The starting design is a nanobody modelled against 8-oxo-dGTP diphosphatase from Lactobacillus. All structures and binding outcomes here are computed, not measured in an assay.

Target: MTKKIIRVAAAAIIDQEKGLVLAGKRNADRLVGGYWEFPGGKIEKGETPQQTAKREVEEELNAEIVVGPQLGKTVRYEYDFGIVELTVFFAKMTAHDFKLVAHSKIEWLPAAQVGKLNWAPADAPLIVELAKTDVKKVEF

Starting nanobody: QVQLQESGGGLVQPGGSLRLSCAASGDIRIFNFMGWYRQSPGKQRELVATINGNGLTAHVYSVKGRFTISRENAKNAWYLQMNSLKPEDTGVYYCHAISWEVTESWGQGTQVTVSS

Backbone model:
């Protein structure tokens, strides 16, 4: 019996002018609560991963993004409820009136400093690739 | 740069136990993430377990209850206790660390083979 695969898409939202990336701290009452993550969620039937990332950022942050290239590779993490297959895209914000629905707070950090946060296990493998990336040069 | 070296791999029968050790050449308190990955032939290297700088552990579900990550700051080492081993646990196990300044270190790998 193969475990259920849960396909998730998320956005590493960057500020190219300042060289910063956005992370959100999950609300404590959510699964894997209190960890930091890239905003995102489950890919719904009929969506591309890019469409999911855009929709989830709108839902979770009340913000609009342009989705860019993938950050690193798709990573897998096995939880008791299933295997999460996480794909993260660089994104840049085009409009926002921040309303935090799924996160207790957000932080903008230089990409080289993301290691100071306690990342969720699924997201953590990607922070190395993010820290090596000159986010000012990401092409959209 | 802190260097990492694994030990403790080997051949074991199903249901057996092994304890992997990762020895660091320097102070492991510089790391926020210390962990173990494994790679079966023809597959991607996958995360098995982590322990962060605050002592919080996470284990992938397939090993939860069977494997336990731990660390000893005084010995500059962390460990993976592997119990109730199954053939699907076969692979090369790598220790891995990410510092608070997001520098990455990998070990060379140690083979674990679970076979009757």
């Amino acid at each position: 019996m193969t475990k259920k695969i849960i396909r998730v898409a998320a956005a590493a939202i960057i500020d190219q002018e300042k060289g910063l990336v956005l992370a959100g701290k999950r609300n404590a009452d959510r699964l894997v609560g209190g960890y930091w993550e890239f905003p995102g969620g489950k890919i719904e039937k009929g969506e591309t991963p890019q469409q999911t990332a855009k929709r989830e950022v709108e839902e979770e942050l009340n913000a609009e993004i342009v989705v860019g290239p993938q950050l690193g590779k798709t990573v897998r993490y096995e939880y008791d409820f299933g295997i999460v297959e996480l794909t993260v895209f660089f994104a840049k914000m085009t409009a926002h009136d921040f309303k935090l629905v799924a996160h207790s707070k957000i932080e903008w950090l230089p990409a080289a400093q993301v290691g100071k946060l306690n990342w969720a296990p699924a997201d953590a493998p990607l922070i190395v690739e993010l820290a090596k990336t000159d986010v000012k040069k990401v092409e959209f | 740069q802190v260097q990492l070296q694994e030990s403790g791999g080997g051949l074991v029968q199903p249901g057996g136990s092994l304890r992997l050790s990762c020895a660091a050449s320097g102070d492991i308190r510089i790391f926020n993430f210390m962990g173990w990955y494994r790679q079966s032939p023809g597959k991607q290297r996958e995360l098995v377990a982590t322990i962060n700088g605050n002592g919080l552990t996470a284990h992938v579900y397939s090993v939860k209850g069977r494997f336990t990550i731990s660390r000893e700051n005084a010995k500059n080492a962390w460990y993976l206790q592997m119990n109730s081993l199954k053939p699907e646990d076969t692979g090369v196990y790598y220790c891995h660390a990410i510092s608070w300044e997001v520098t990455e270190s990998w070990g060379q790998g140690t083979q674990v083979t679970v076979s009757s």

Numbering runs sequentially along each chain, not by an antibody scheme. The binder's CDR1 and CDR3 cover the target's helices and loop between V114 and K132. CDR2 reaches target Y35, N118 and P121, while the framework lies along target Y77 to D80. Each trial alters the parent, the best design so far.

## Trial 1

Binder F33 rests against target W119, A124 and I127, and binder L56 against target Y35. Binder E104 touches target V128 and forms a salt bridge with K132. Does F33I/L56I/E104M bind more tightly than the parent?

Prediction: No; binding is weaker. The variant cannot be placed reliably, and no single substitution can be blamed.

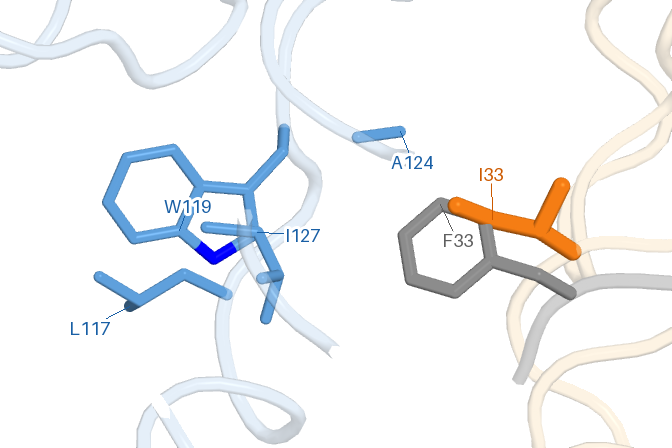
F33I near target W119, A124 and I127, with the old side chain gray, the new orange and target residues blue. These views use one predicted model apiece and draw its polar contacts as dashes; the text goes by what most predictions agree on, which may be fewer bonds.

## Trial 2

Binder N32 hydrogen-bonds to the target backbone at G115 and L117, binder L56 meets target Y35, and binder T103 has no steady partner. Would N32Y/L56N/T103S improve, impair or maintain binding?

Prediction: It likely impairs binding. No dependable pose emerges to show why.

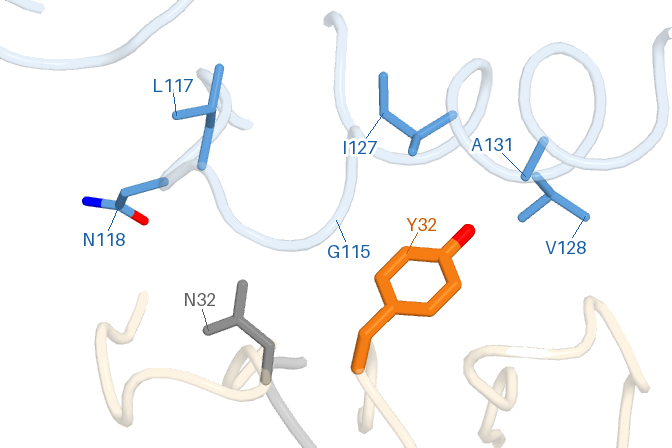
N32Y near target G115, L117 and N118.

## Trial 3

Binder E101, in CDR3, only grazes target A112. Does E101D do anything to binding at all?

Prediction: Not really, and the parent stays. Aspartate is just as peripheral, so shortening this acidic side chain probably matters little.

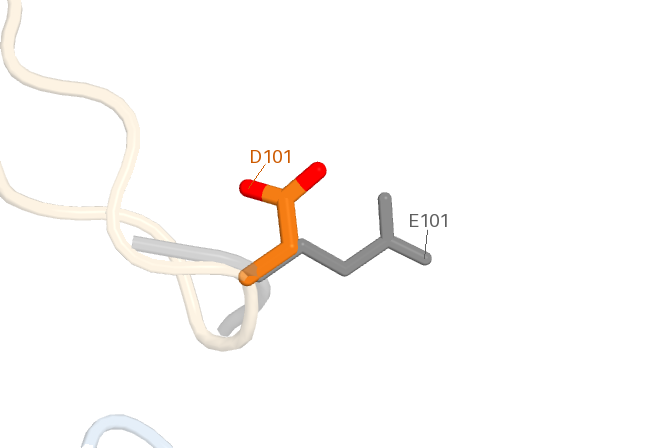
E101D, with no target residue close enough to draw.

## Trial 4

Binder N32, in CDR1, bonds to the backbone of target G115 and L117. Does N32L alone bind more tightly?

Prediction: No; binding is weaker, and the pose is uncertain. Leucine's side chain cannot make the hydrogen bonds that this parent seems to need.

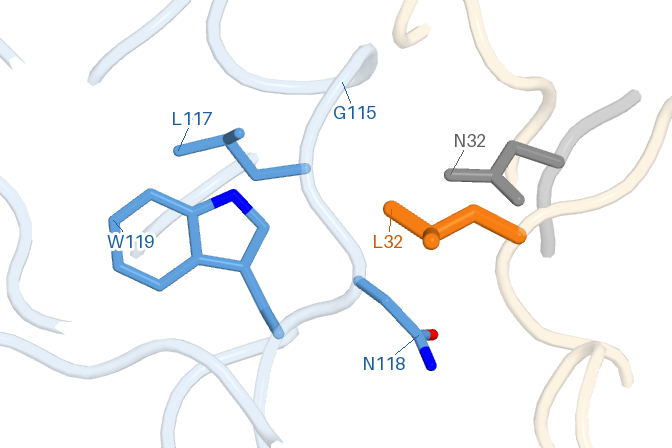
N32L beside target G115, L117 and N118.

## Trial 5

Binder I98, in CDR3, leans on target V128. Would I98G improve, impair or maintain binding?

Prediction: It likely impairs binding, leaving no convincing pose. Glycine removes a hydrophobic side chain facing the target helix and may loosen the loop.

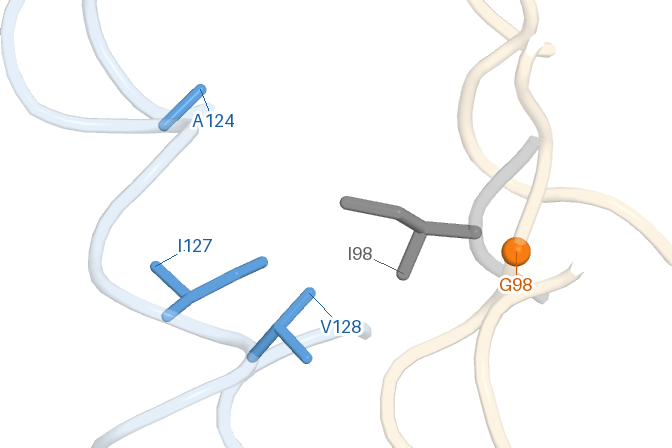
I98G overlaid on the parent's pose, near target A124, I127 and V128.

## Trial 6

Binder N32 bonds to the backbone of target G115 and L117, while binder A58 (CDR2) and W100 (CDR3) touch target P121 and K116, respectively. Does N32L/A58N/W100R affect binding?

Prediction: Yes, it strengthens binding and becomes the parent. Binder L32 only brushes the target, but N58 hydrogen-bonds to target Y77 and the backbone of E78 and D80. Binder R100 bonds to target N118 and the backbone of G115 and K116.

The pose shifts: binder T50 and N52 gain hydrogen bonds to target Y77 and Y35, respectively, while framework V60 leaves target Y77 and framework Y61 leaves target E78. Since N32L alone fares worse, the new polar contacts plausibly drive the gain, though neither accompanying substitution is isolated here.

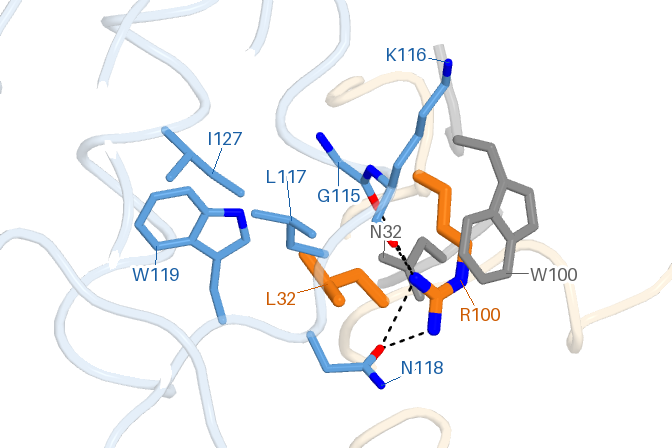
N32L and W100R beside target G115 through W119.

## Trial 7

Binder V102, in CDR3, sits against target I127, V128 and A131. Does V102P bind more tightly than the parent?

Prediction: Yes, it binds more tightly and is carried forward. Proline keeps those partners, while binder I98 moves from target V128 to P125. The ring may stiffen CDR3 in a shape that suits the helix.

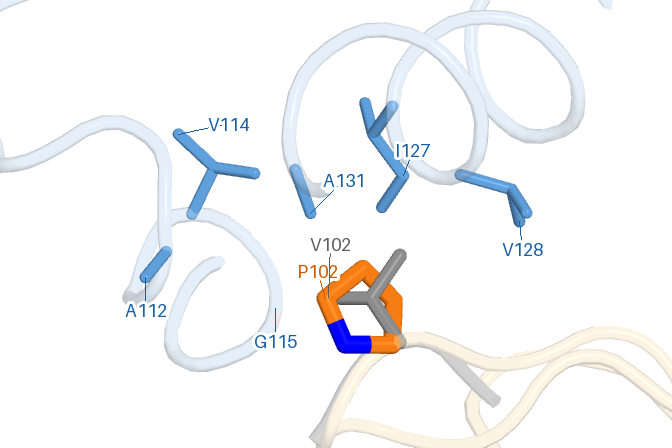
V102P near target I127, V128 and A131.

## Trial 8

Binder R100 hydrogen-bonds to target G115, K116 and N118. Would R100S improve, impair or maintain binding?

Prediction: It likely impairs binding severely. Serine scarcely reaches target G115 and K116, and is apparently too short to replace arginine's bonds.

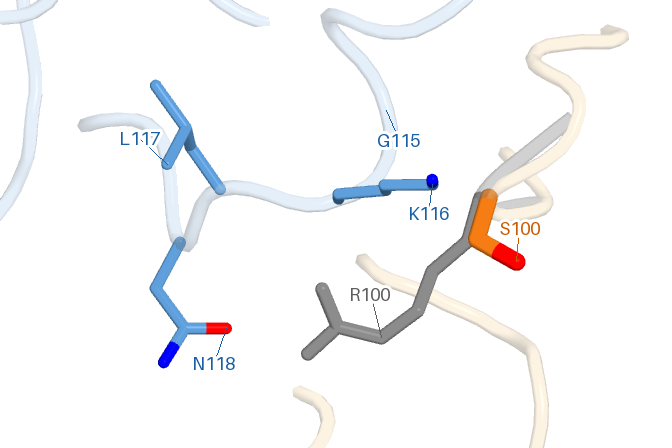
R100S near target G115, K116 and N118.

## Trial 9

Binder F33, in CDR1, lies against target W119, P121 and A124. Does F33W change binding at all?

Prediction: Yes, it strengthens binding greatly and becomes the parent. Tryptophan keeps the contact with target P121 and hydrogen-bonds to the W119 backbone, presumably through the ring NH that phenylalanine lacks. Binder N54 also gains a hydrogen bond to target Y35, and binder N58 settles against target Y79.

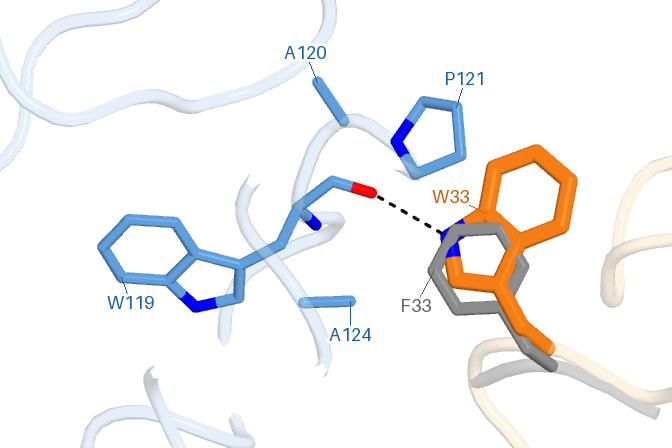
F33W beside target W119, P121 and A124.

## Trial 10

Binder T50, in CDR2, touches and hydrogen-bonds to target Y77. Does T50A bind more tightly?

Prediction: No; binding is weaker. Alanine hardly meets the tyrosine, suggesting that threonine's hydroxyl, bulk or both matter.

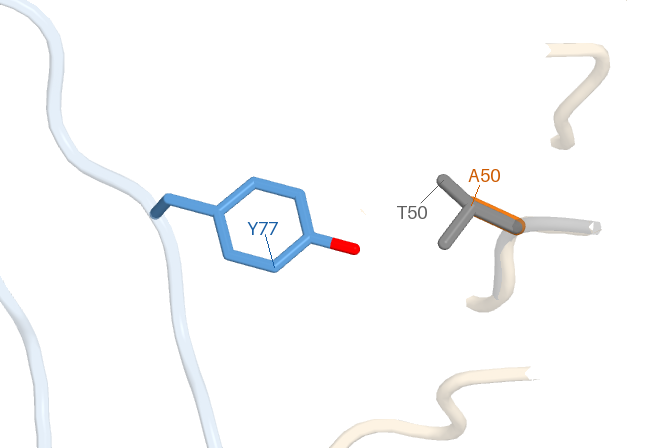
T50A beside target Y77.

## Trial 11

Binder N58 nestles against target Y77 and Y79, hydrogen-bonding to Y77 and the E78 backbone. Would N58Y improve, impair or maintain binding?

Prediction: It likely impairs binding sharply. The new ring touches both tyrosines but makes none of those bonds, and binder T50 loses its hold on target Y77. Aromatic bulk seems to disrupt a network that a compact amide supports.

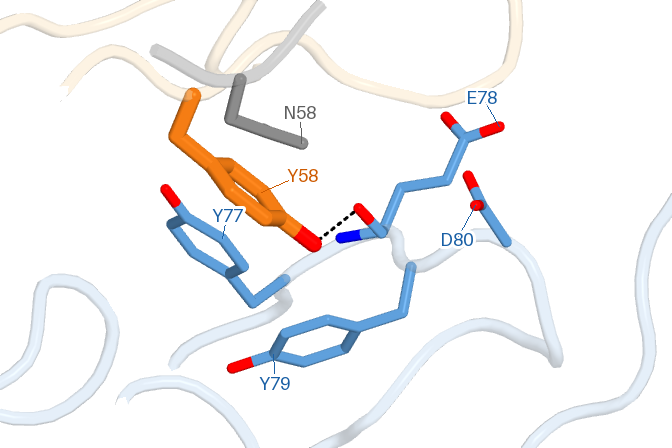
N58Y beside target Y77 through D80.

## Trial 12

Binder W33 engages target W119 and P121, binder N58 holds target Y77 through Y79, and binder H59 skims target D80. Does W33I/N58F/H59R do anything to binding?

Prediction: Yes, it weakens binding greatly. No reliable pose results, but losing the hydrogen-bonding groups at binder positions 33 and 58 is a plausible cause.

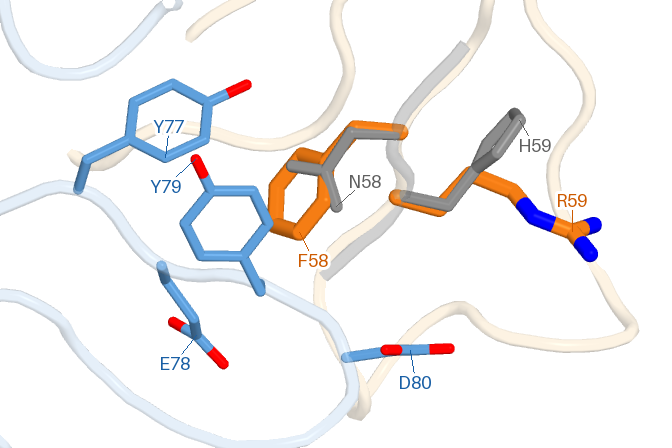
N58F and H59R overlaid on the parent's pose, near target Y77 through D80.

## Trial 13

In CDR3, R100 bonds to target G115, K116 and N118, binder E101 grazes target A112, and binder P102 meets target I127, V128 and A131. Does R100F/E101R/P102E bind more tightly?

Prediction: No; binding is far weaker, with no clear placement. Phenylalanine cannot supply arginine's hydrogen bonds, and glutamate brings charge to a hydrophobic patch; either could contribute.

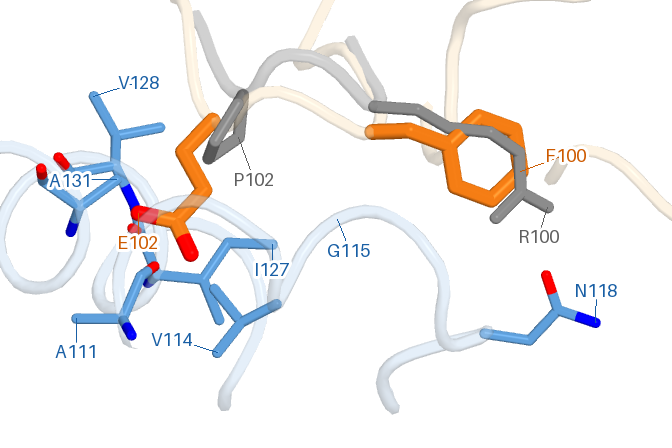
R100F and P102E overlaid on the parent's pose, near target G115, N118, I127 and V128.

## Trial 14

Binder L56 rests on target Y35, while binder N58 and R100 bond around target Y77 and G115, respectively. Would L56H/N58G/R100Y improve, impair or maintain binding?

Prediction: It likely impairs binding badly. The pose is unresolved, but the decline fits the single substitutions at binder positions 58 and 100.

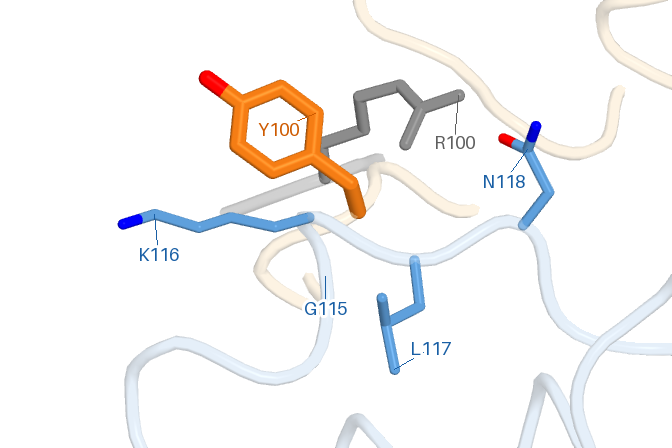
R100Y overlaid on the parent's pose, near target G115 through N118.

## Trial 15

Binder W33, N58 and R100 each hydrogen-bond to target backbone, including W119, E78 and G115, respectively. Does W33T/N58R/R100Y affect binding?

Prediction: Yes, it weakens binding greatly, and no trustworthy pose emerges. All the replacements can hydrogen-bond, which suggests that reach and shape matter beyond polarity.

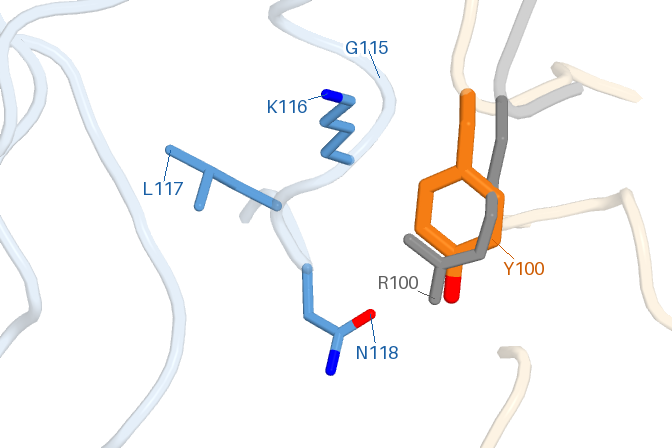
R100Y superimposed on the parent's pose, beside target G115 through N118.

## The resulting design

The best design carries N32L/F33W/A58N/W100R/V102P and is predicted to bind far better than the start, with a confidently modelled interface.

Final nanobody: QVQLQESGGGLVQPGGSLRLSCAASGDIRIFLWMGWYRQSPGKQRELVATINGNGLTNHVYSVKGRFTISRENAKNAWYLQMNSLKPEDTGVYYCHAISREPTESWGQGTQVTVSS

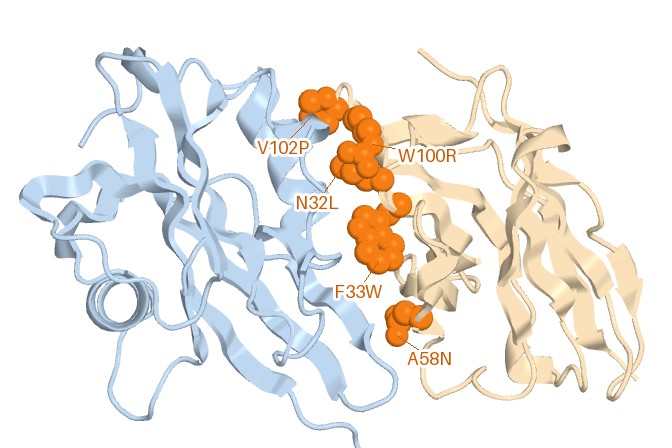
The final complex, with the target pale blue, the binder pale orange and side chains that differ from the start as orange spheres.

The predictions favor binder side chains shaped to hydrogen-bond with the target's backbone: tryptophan at 33 for target W119, compact asparagine at 58 for target E78, and long arginine at 100 for target G115 and K116. They also favor threonine at 50 beside target Y77, and nonpolar binder I98 and P102 along the target helix from A124 to A131. Binder N52, N54 and L56 meet target Y35, though none is tested alone.

The predictions disfavor trimming binder positions 50, 98 or 100 to small residues, placing an aromatic ring at 58, or introducing N32L alone into the starting design.